# Mutating a minibinder against adenosylcobinamide kinase

The target is adenosylcobinamide kinase/adenosylcobinamide-phosphate guanylyltransferase from Eubacterium ruminantium.

Target sequence: MELYIGGHAAGKWQLVSKKYEDQISEGKCRVINKFHIEVREKLCKLCEEKGGTAELNKVMSVDEIVDIIWNDIFGKCDISGEDGLLIISDDVGCGLVPMDPFDRLWRDVNGKILIRIASKAKNVYRIICGIEQKIK

Starting binder sequence: GKSPEDVVRAYQKKAIRLMSQFDDDEPIVGEEGEVLTKDQAFVRIIKYMKDNPDDYGEPIPKASGFEVDASLENGKPVISAKPLN

The two are predicted to dock like this:
Amino acid sequence: MELYIGGHAAGKWQLVSKKYEDQISEGKCRVINKFHIEVREKLCKLCEEKGGTAELNKVMSVDEIVDIIWNDIFGKCDISGEDGLLIISDDVGCGLVPMDPFDRLWRDVNGKILIRIASKAKNVYRIICGIEQKIK
Amino acid sequence: GKSPEDVVRAYQKKAIRLMSQFDDDEPIVGEEGEVLTKDQAFVRIIKYMKDNPDDYGEPIPKASGFEVDASLENGKPVISAKPLN
Repeated sequence: MELYIGGHAAGKWQLVSKKYEDQISEGKCRVINKFHIEVREKLCKLCEEKGGTAELNKVMSVDEIVDIIWNDIFGKCDISGEDGLLIISDDVGCGLVPMDPFDRLWRDVNGKILIRIASKAKNVYRIICGIEQKIK
Repeated sequence: GKSPEDVVRAYQKKAIRLMSQFDDDEPIVGEEGEVLTKDQAFVRIIKYMKDNPDDYGEPIPKASGFEVDASLENGKPVISAKPLN
């Protein structure tokens, strides 16, 4: 499994889609593009079920939220052994701390999930302005 | 208003900050798989920012009425700004 991270609109999809063009066209890759948005959507749903961000924070820790969202996205899959899995995400933790409580929670949850993905990835790449560096 | 020198400095400052996110000990690689020197990467970053002025979440003075160009001359980055009109 490979992880690609970078700032918003850092050219991540353009670079990855070109790098793996043949494997993607042959159906040999499973691509999760904009992983941080999928995390946000899962978090938003959980917040709504609990009556808002403040209510969610009263009943669950960030670590518990991470485990729920992880299981919802990956289930029992061993993603570390999945050759051809490509995960592409913004690094939501870069920049100013958000004032919105939901966006702060999303930043924390996404950051912890990306750390877990990075620990399981074969390689991790940082993308800046359409150029890349292997960081794991 | 802004001078051409102010526009160049703004692009340089942001490109230096972006370059600092790279690890000095690992290769920087372009989209064709080519290994880039730091000077080549610097020029690439400036070209990307001029073509994508709204994408990085910090203001670049694109609306200043200047066209920004970047290249390597004698192996060194050269950045210029000229009026659009």

All structures and binding outcomes here are computed predictions, with no affinity measurements behind them.

## E to M at position 31, Y to F at position 48

In the starting binder, our first baseline, loop residue E31 forms a salt bridge with target K18. Y48, in the second helix, rests against target C129 and hydrogen-bonds to the backbone of A9 and G11.

This variant is a stronger predicted binder and becomes the baseline. M31 lies against target Q14, L15 and G130, while F48 meets G11, C129 and G130. Nonpolar contact apparently outweighs the lost polar bonds, though neither mutation can be credited alone.

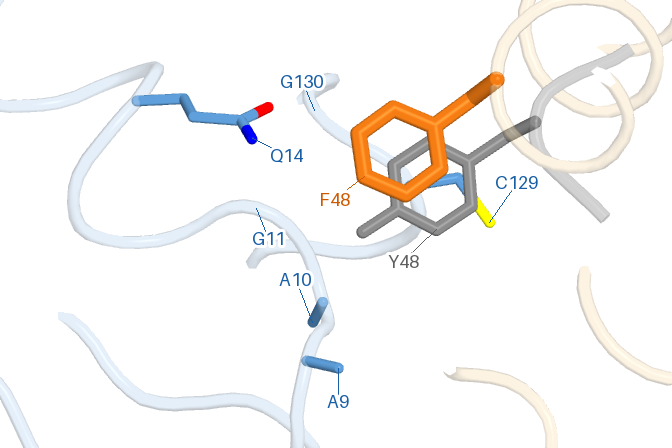
Y to F at position 48 near target A9, G11, C129 and G130, with the old side chain gray, the new one orange and target residues blue. Dashes in these pictures mark polar contacts in a single prediction; a bond that most other predictions lack is treated as absent in the text.

## V to A at position 29, A to V at position 41

The binder's loop residue V29 makes a backbone-to-backbone hydrogen bond with E132, in a target strand. A41, in the second helix, just grazes target I131.

Together, these mutations are a large setback for predicted binding, and the binder can no longer be placed reliably. Alanine can make the same backbone bond, so the contacts give no direct explanation. Valine may crowd position 41, or alanine may hold the loop less firmly.

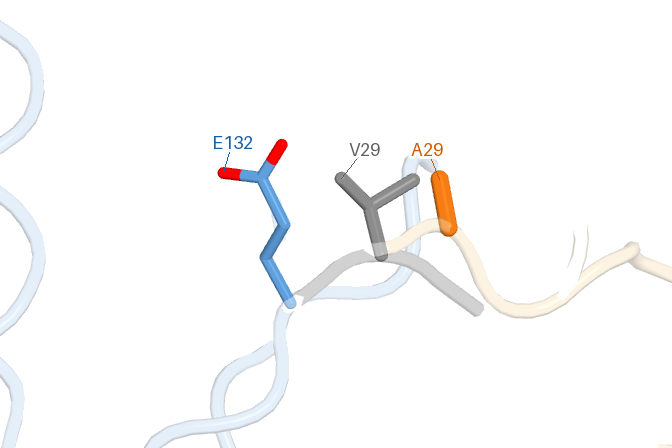
V to A at position 29, beside target E132.

## F to N at position 22, E to K at position 32

In the binder's loop, F22 covers target I128, I131 and Q133, and E32 forms a salt bridge with target K18.

The computed effect on binding is strongly detrimental, leaving no dependable model of the complex. Asparagine is a poor partner for isoleucines, and lysine brings a positive charge toward target K18. Either could be responsible.

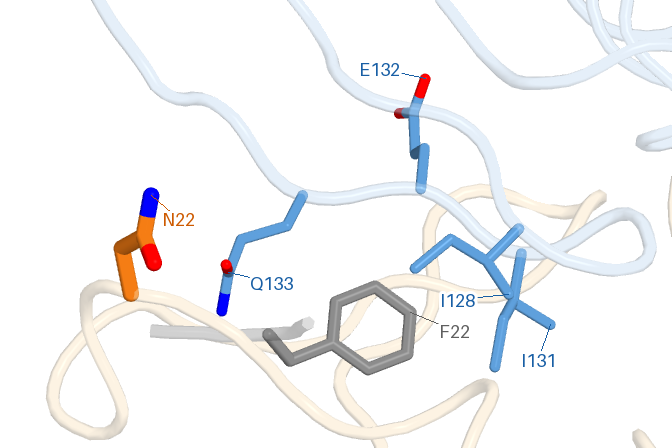
F to N at position 22, laid onto the baseline pose, with target I128, I131 and Q133.

## L to K at position 18, A to S at position 41, F to I at position 48

Binder L18, in the first helix, leans on target I128. A41 skims target I131, and F48 sits against G11, C129 and G130.

The variant is predicted to be a much weaker binder, with an uncertain position on the target. Charge and polarity arrive beside the target's isoleucines just as the ring at 48 disappears, plausibly eroding the hydrophobic interface.

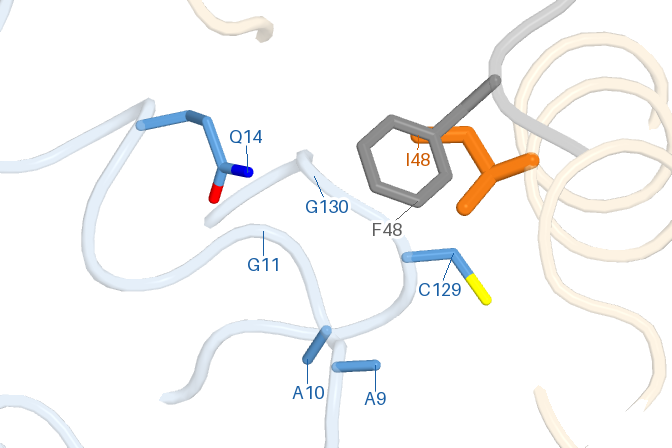
F to I at position 48, near target G11, C129 and G130.

## A to L at position 41, I to W at position 45

Both sites lie in the binder's second helix. A41 hardly reaches target I131, whereas I45 nestles against C129 and I131.

These mutations are a major setback in the prediction, and no trustworthy arrangement emerges. Both add bulk one helical turn apart, so overcrowding is a reasonable guess.

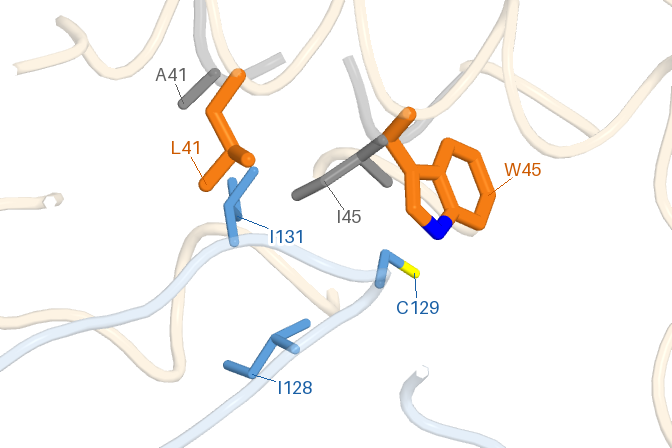
I to W at position 45 and A to L at position 41, laid onto the baseline pose, with target I128, C129 and I131.

## P to H at position 27, F to L at position 48

The binder's loop residue P27 only brushes target E132 and Q133. F48 contacts target G11, C129 and G130.

The effect on predicted binding is sharply detrimental, and the binding mode becomes unclear. Leucine may cover a glycine-rich surface less well than a flat ring does, and losing proline may loosen the loop.

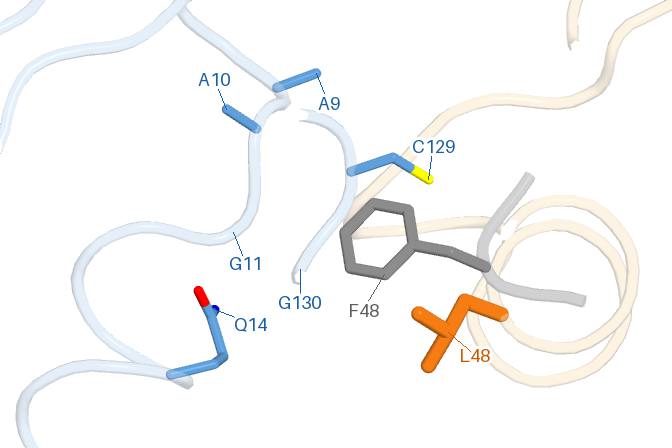
F to L at position 48, near target G11, C129 and G130.

## F to A at position 22, E to L at position 32

Binder F22 spans target I128, I131 and Q133, while E32 pairs with target K18.

This variant is expected to bind far more weakly. A22 scarcely reaches target I128 and Q133, and L32 finds no lasting partner. Elsewhere, binder L18, I28 and V29 gain contacts, while Q21, E26 and L36 lose some. That rearrangement apparently cannot make up for the missing ring and salt bridge.

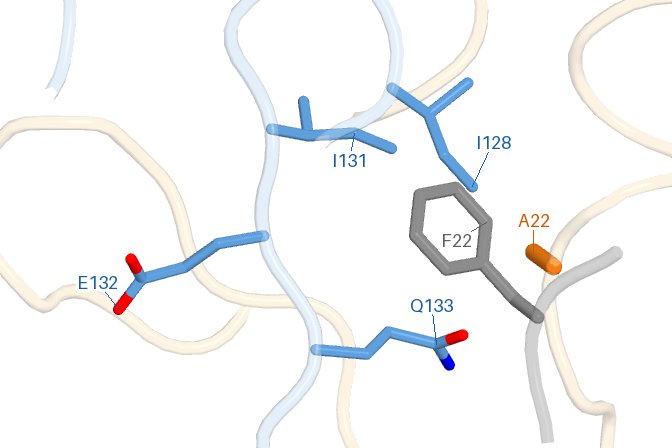
F to A at position 22, with target I128, I131 and Q133.

## F to I at position 22, E to S at position 26, F to I at position 48

Binder F22 covers target I128, I131 and Q133, and F48 meets G11, C129 and G130. Loop residue E26 lies against target Q133 and hydrogen-bonds to it through the backbone.

The combination is a setback for predicted binding. I22 only skims its partners, S26 keeps just the backbone bond, and I48 loses target G11. Binder L36 also leaves target I131, although L18, V29 and Y56 gain contacts. Isoleucine seems to lack the reach of the rings it replaces.

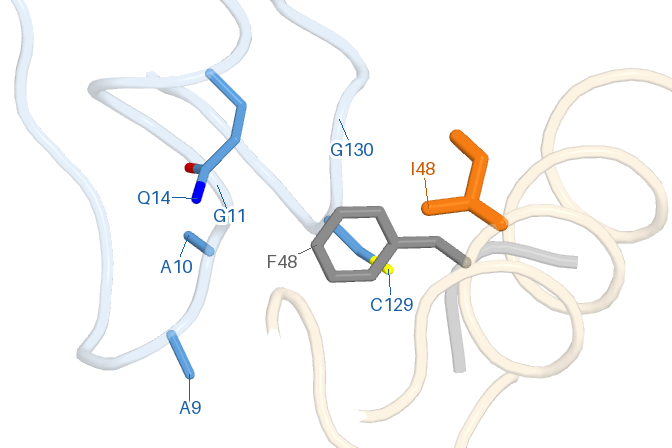
F to I at position 48, shown with target G11, C129 and G130.

## F to H at position 22, V to L at position 29, F to M at position 48

Binder F22 rests on target I128, I131 and Q133, V29 bonds to the backbone of E132, and F48 adjoins G11, C129 and G130.

The modelled effect on binding is severely detrimental, with no convincing placement of the binder. Histidine is more polar than phenylalanine and methionine more flexible, so both contact patches may suffer. The part played by L29 is unknown.

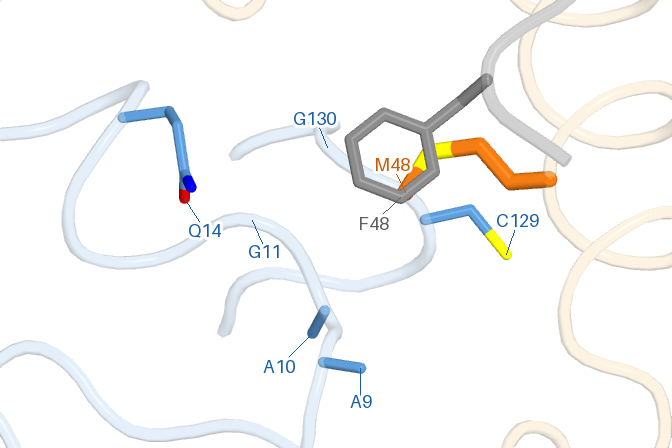
F to M at position 48, near target G11, C129 and G130.

## L to H at position 18, I to A at position 28, M to R at position 31

Binder L18 touches target I128, loop residue I28 touches I131, and M31 lies along Q14, L15 and G130.

The variant is a weaker binder by prediction. H18 retains target I128 and adds C129, but A28 has only glancing contacts. R31 trades methionine's partners for target K18, a like charge. Reduced nonpolar contact at 28 and 31 probably contributes.

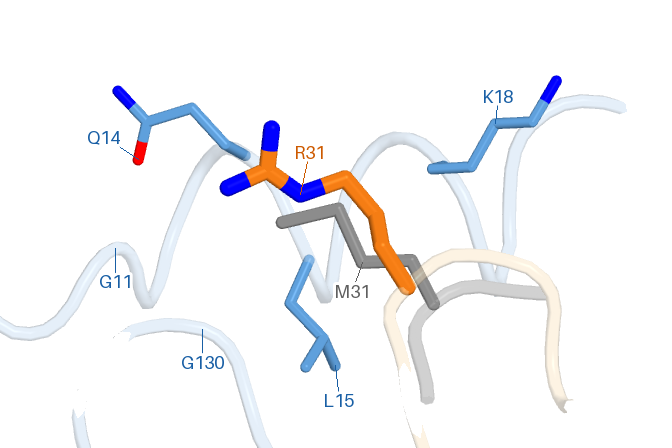
M to R at position 31, with target Q14, L15, K18 and G130.

## P to T at position 27, M to E at position 31, D to E at position 55

All are binder loop positions. P27 grazes target E132 and Q133, M31 meets Q14, L15 and G130, and D55 touches A9.

These mutations are a large setback for computed binding. T27 stays peripheral and E55 makes no persistent contact, although binder V29 now leans on target E132. E31 merely brushes target K18 and G130, so methionine's contacts go without the original salt bridge returning, a likely part of the loss.

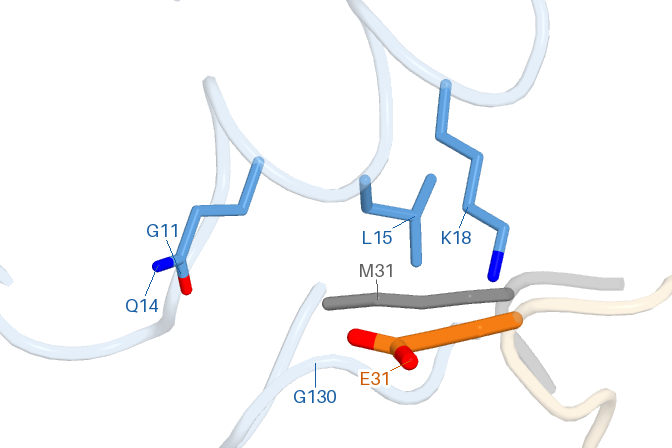
M to E at position 31, with target Q14, L15, K18 and G130.

## F to L at position 22, E to D at position 26, R to N at position 44

Binder F22 contacts target I128, I131 and Q133, and E26 both touches and hydrogen-bonds to Q133. R44, in the second helix, lightly meets target I131.

The predicted effect on binding is detrimental. D26 and N44 preserve the old contacts and binder V29 gains contact with target E132, but L22 no longer reaches I131. That makes the missing ring the leading suspect.

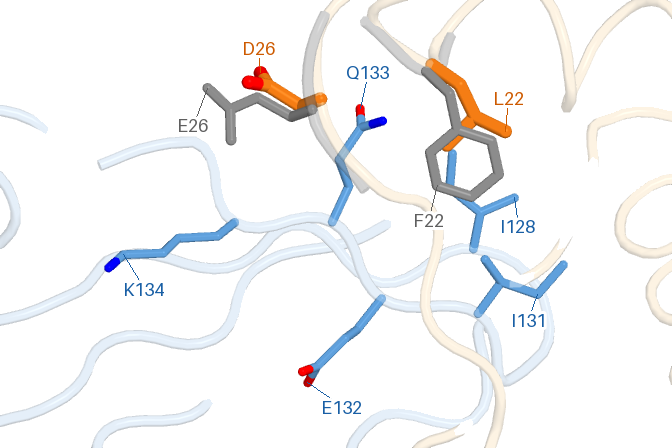
F to L at position 22 and E to D at position 26, with target I128, I131 and Q133.

## M to Y at position 31, I to Y at position 45

Binder M31 fits against target Q14, L15 and G130, and I45 against C129 and I131.

This variant is modelled as a much weaker binder, and its placement is unreliable. A rigid, bulky tyrosine may not fit at one or both sites, echoing the variant with tryptophan at 45.

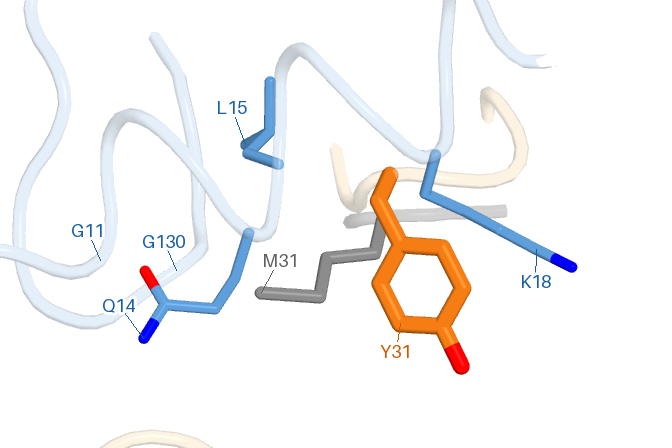
M to Y at position 31, near target Q14, L15 and G130.

## I to L at position 45, F to L at position 48, Y to A at position 56

These binder residues all touch target C129, Y56 doing so from a loop. I45 also meets target I131, and F48 meets G11 and G130.

The mutations are a severe setback for predicted binding, and no credible complex results. Removing both rings and reshaping position 45 probably dismantles the cluster around target C129.

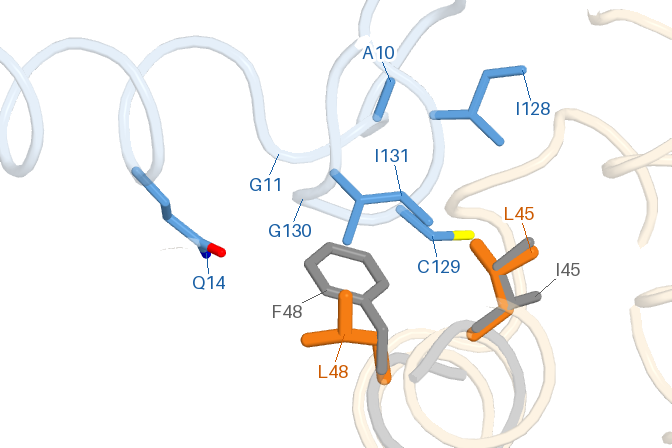
F to L at position 48 and I to L at position 45, laid onto the baseline pose, with target G11, C129, G130 and I131.

## Q to I at position 21, E to K at position 26, I to L at position 28

Binder Q21, in the first helix, touches target I128. E26 contacts and hydrogen-bonds to target Q133, and I28 rests on I131.

The computed effect on binding is favorable, and this variant becomes the baseline. I21 meets target R126 as well as I128, and L28 spans I131 and Q133. K26 keeps the Q133 interactions and adds a hydrogen bond to the backbone of target I135, while binder V29 settles against E132. Broader coverage of the target's strands likely explains the gain, though the contributions cannot be separated.

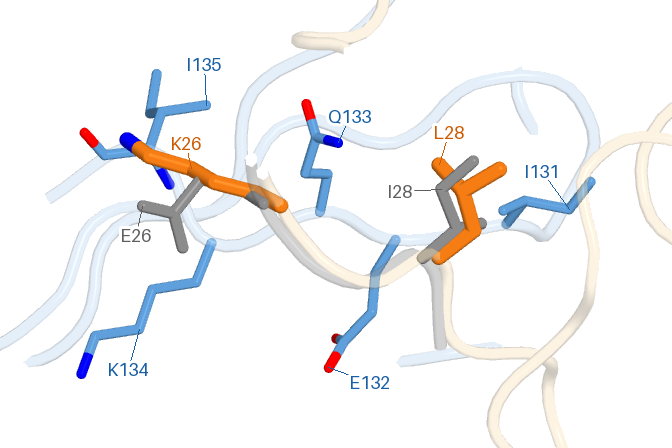
E to K at position 26 and I to L at position 28, with target I131, Q133 and I135.

## L to A at position 28, G to A at position 30, R to Q at position 44

Binder L28 lies against target I131 and Q133. Loop residue G30 skims target G130, and R44 skims I131.

The variant is a weaker predicted binder than the baseline. Q44 gains contact with target I131 and hydrogen bonds to the backbone of C129 and G130, while A30 changes little. However, A28 only grazes I131 and E132, and binder V29 keeps just its backbone bond to E132. The new hydrogen bonds apparently do not repay the lost nonpolar contact.

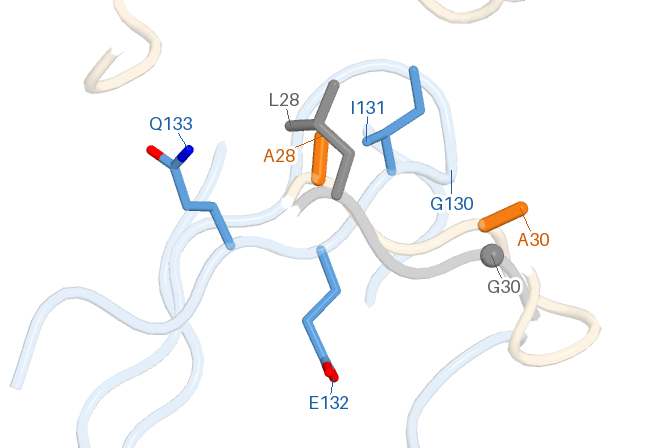
L to A at position 28 and G to A at position 30, with target G130, I131, E132 and Q133.

## The resulting design and what the target favors

The best design carries I21, K26, L28, M31 and F48. It is predicted to bind better than the starting binder, and its interface is modelled with confidence.

Final binder sequence: GKSPEDVVRAYQKKAIRLMSIFDDDKPLVGMEGEVLTKDQAFVRIIKFMKDNPDDYGEPIPKASGFEVDASLENGKPVISAKPLN

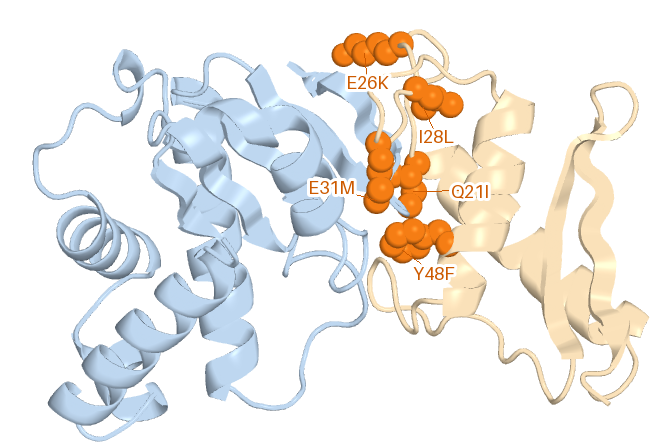
The final complex, with the target pale blue, the binder pale orange and side chains that differ from the start as orange spheres.

The predictions favor nonpolar coverage of the target from I128 to Q133. Binder L18 and I21 meet I128, L28 and L36 meet I131, and I45 bridges C129 and I131. Phenylalanine is preferred at binder position 22, over target I128, I131 and Q133, and at 48, which in the final model lies against A9, A10, G11 and C129. Flexible, nonpolar M31 suits target Q14, L15 and G130.

Polar bonds complete the modelled interface. The binder's D23, K26 and V29 make backbone hydrogen bonds with target Q133 or E132, K26 also reaches I135, and acidic E32 pairs with target K18.

The predictions argue against smaller or polar replacements for either phenylalanine, alanine at 28, charge or tyrosine at 31, loss of the acid at 32, and added bulk at 41 or 45. Every variant combines mutations, so these position-by-position preferences remain inferences.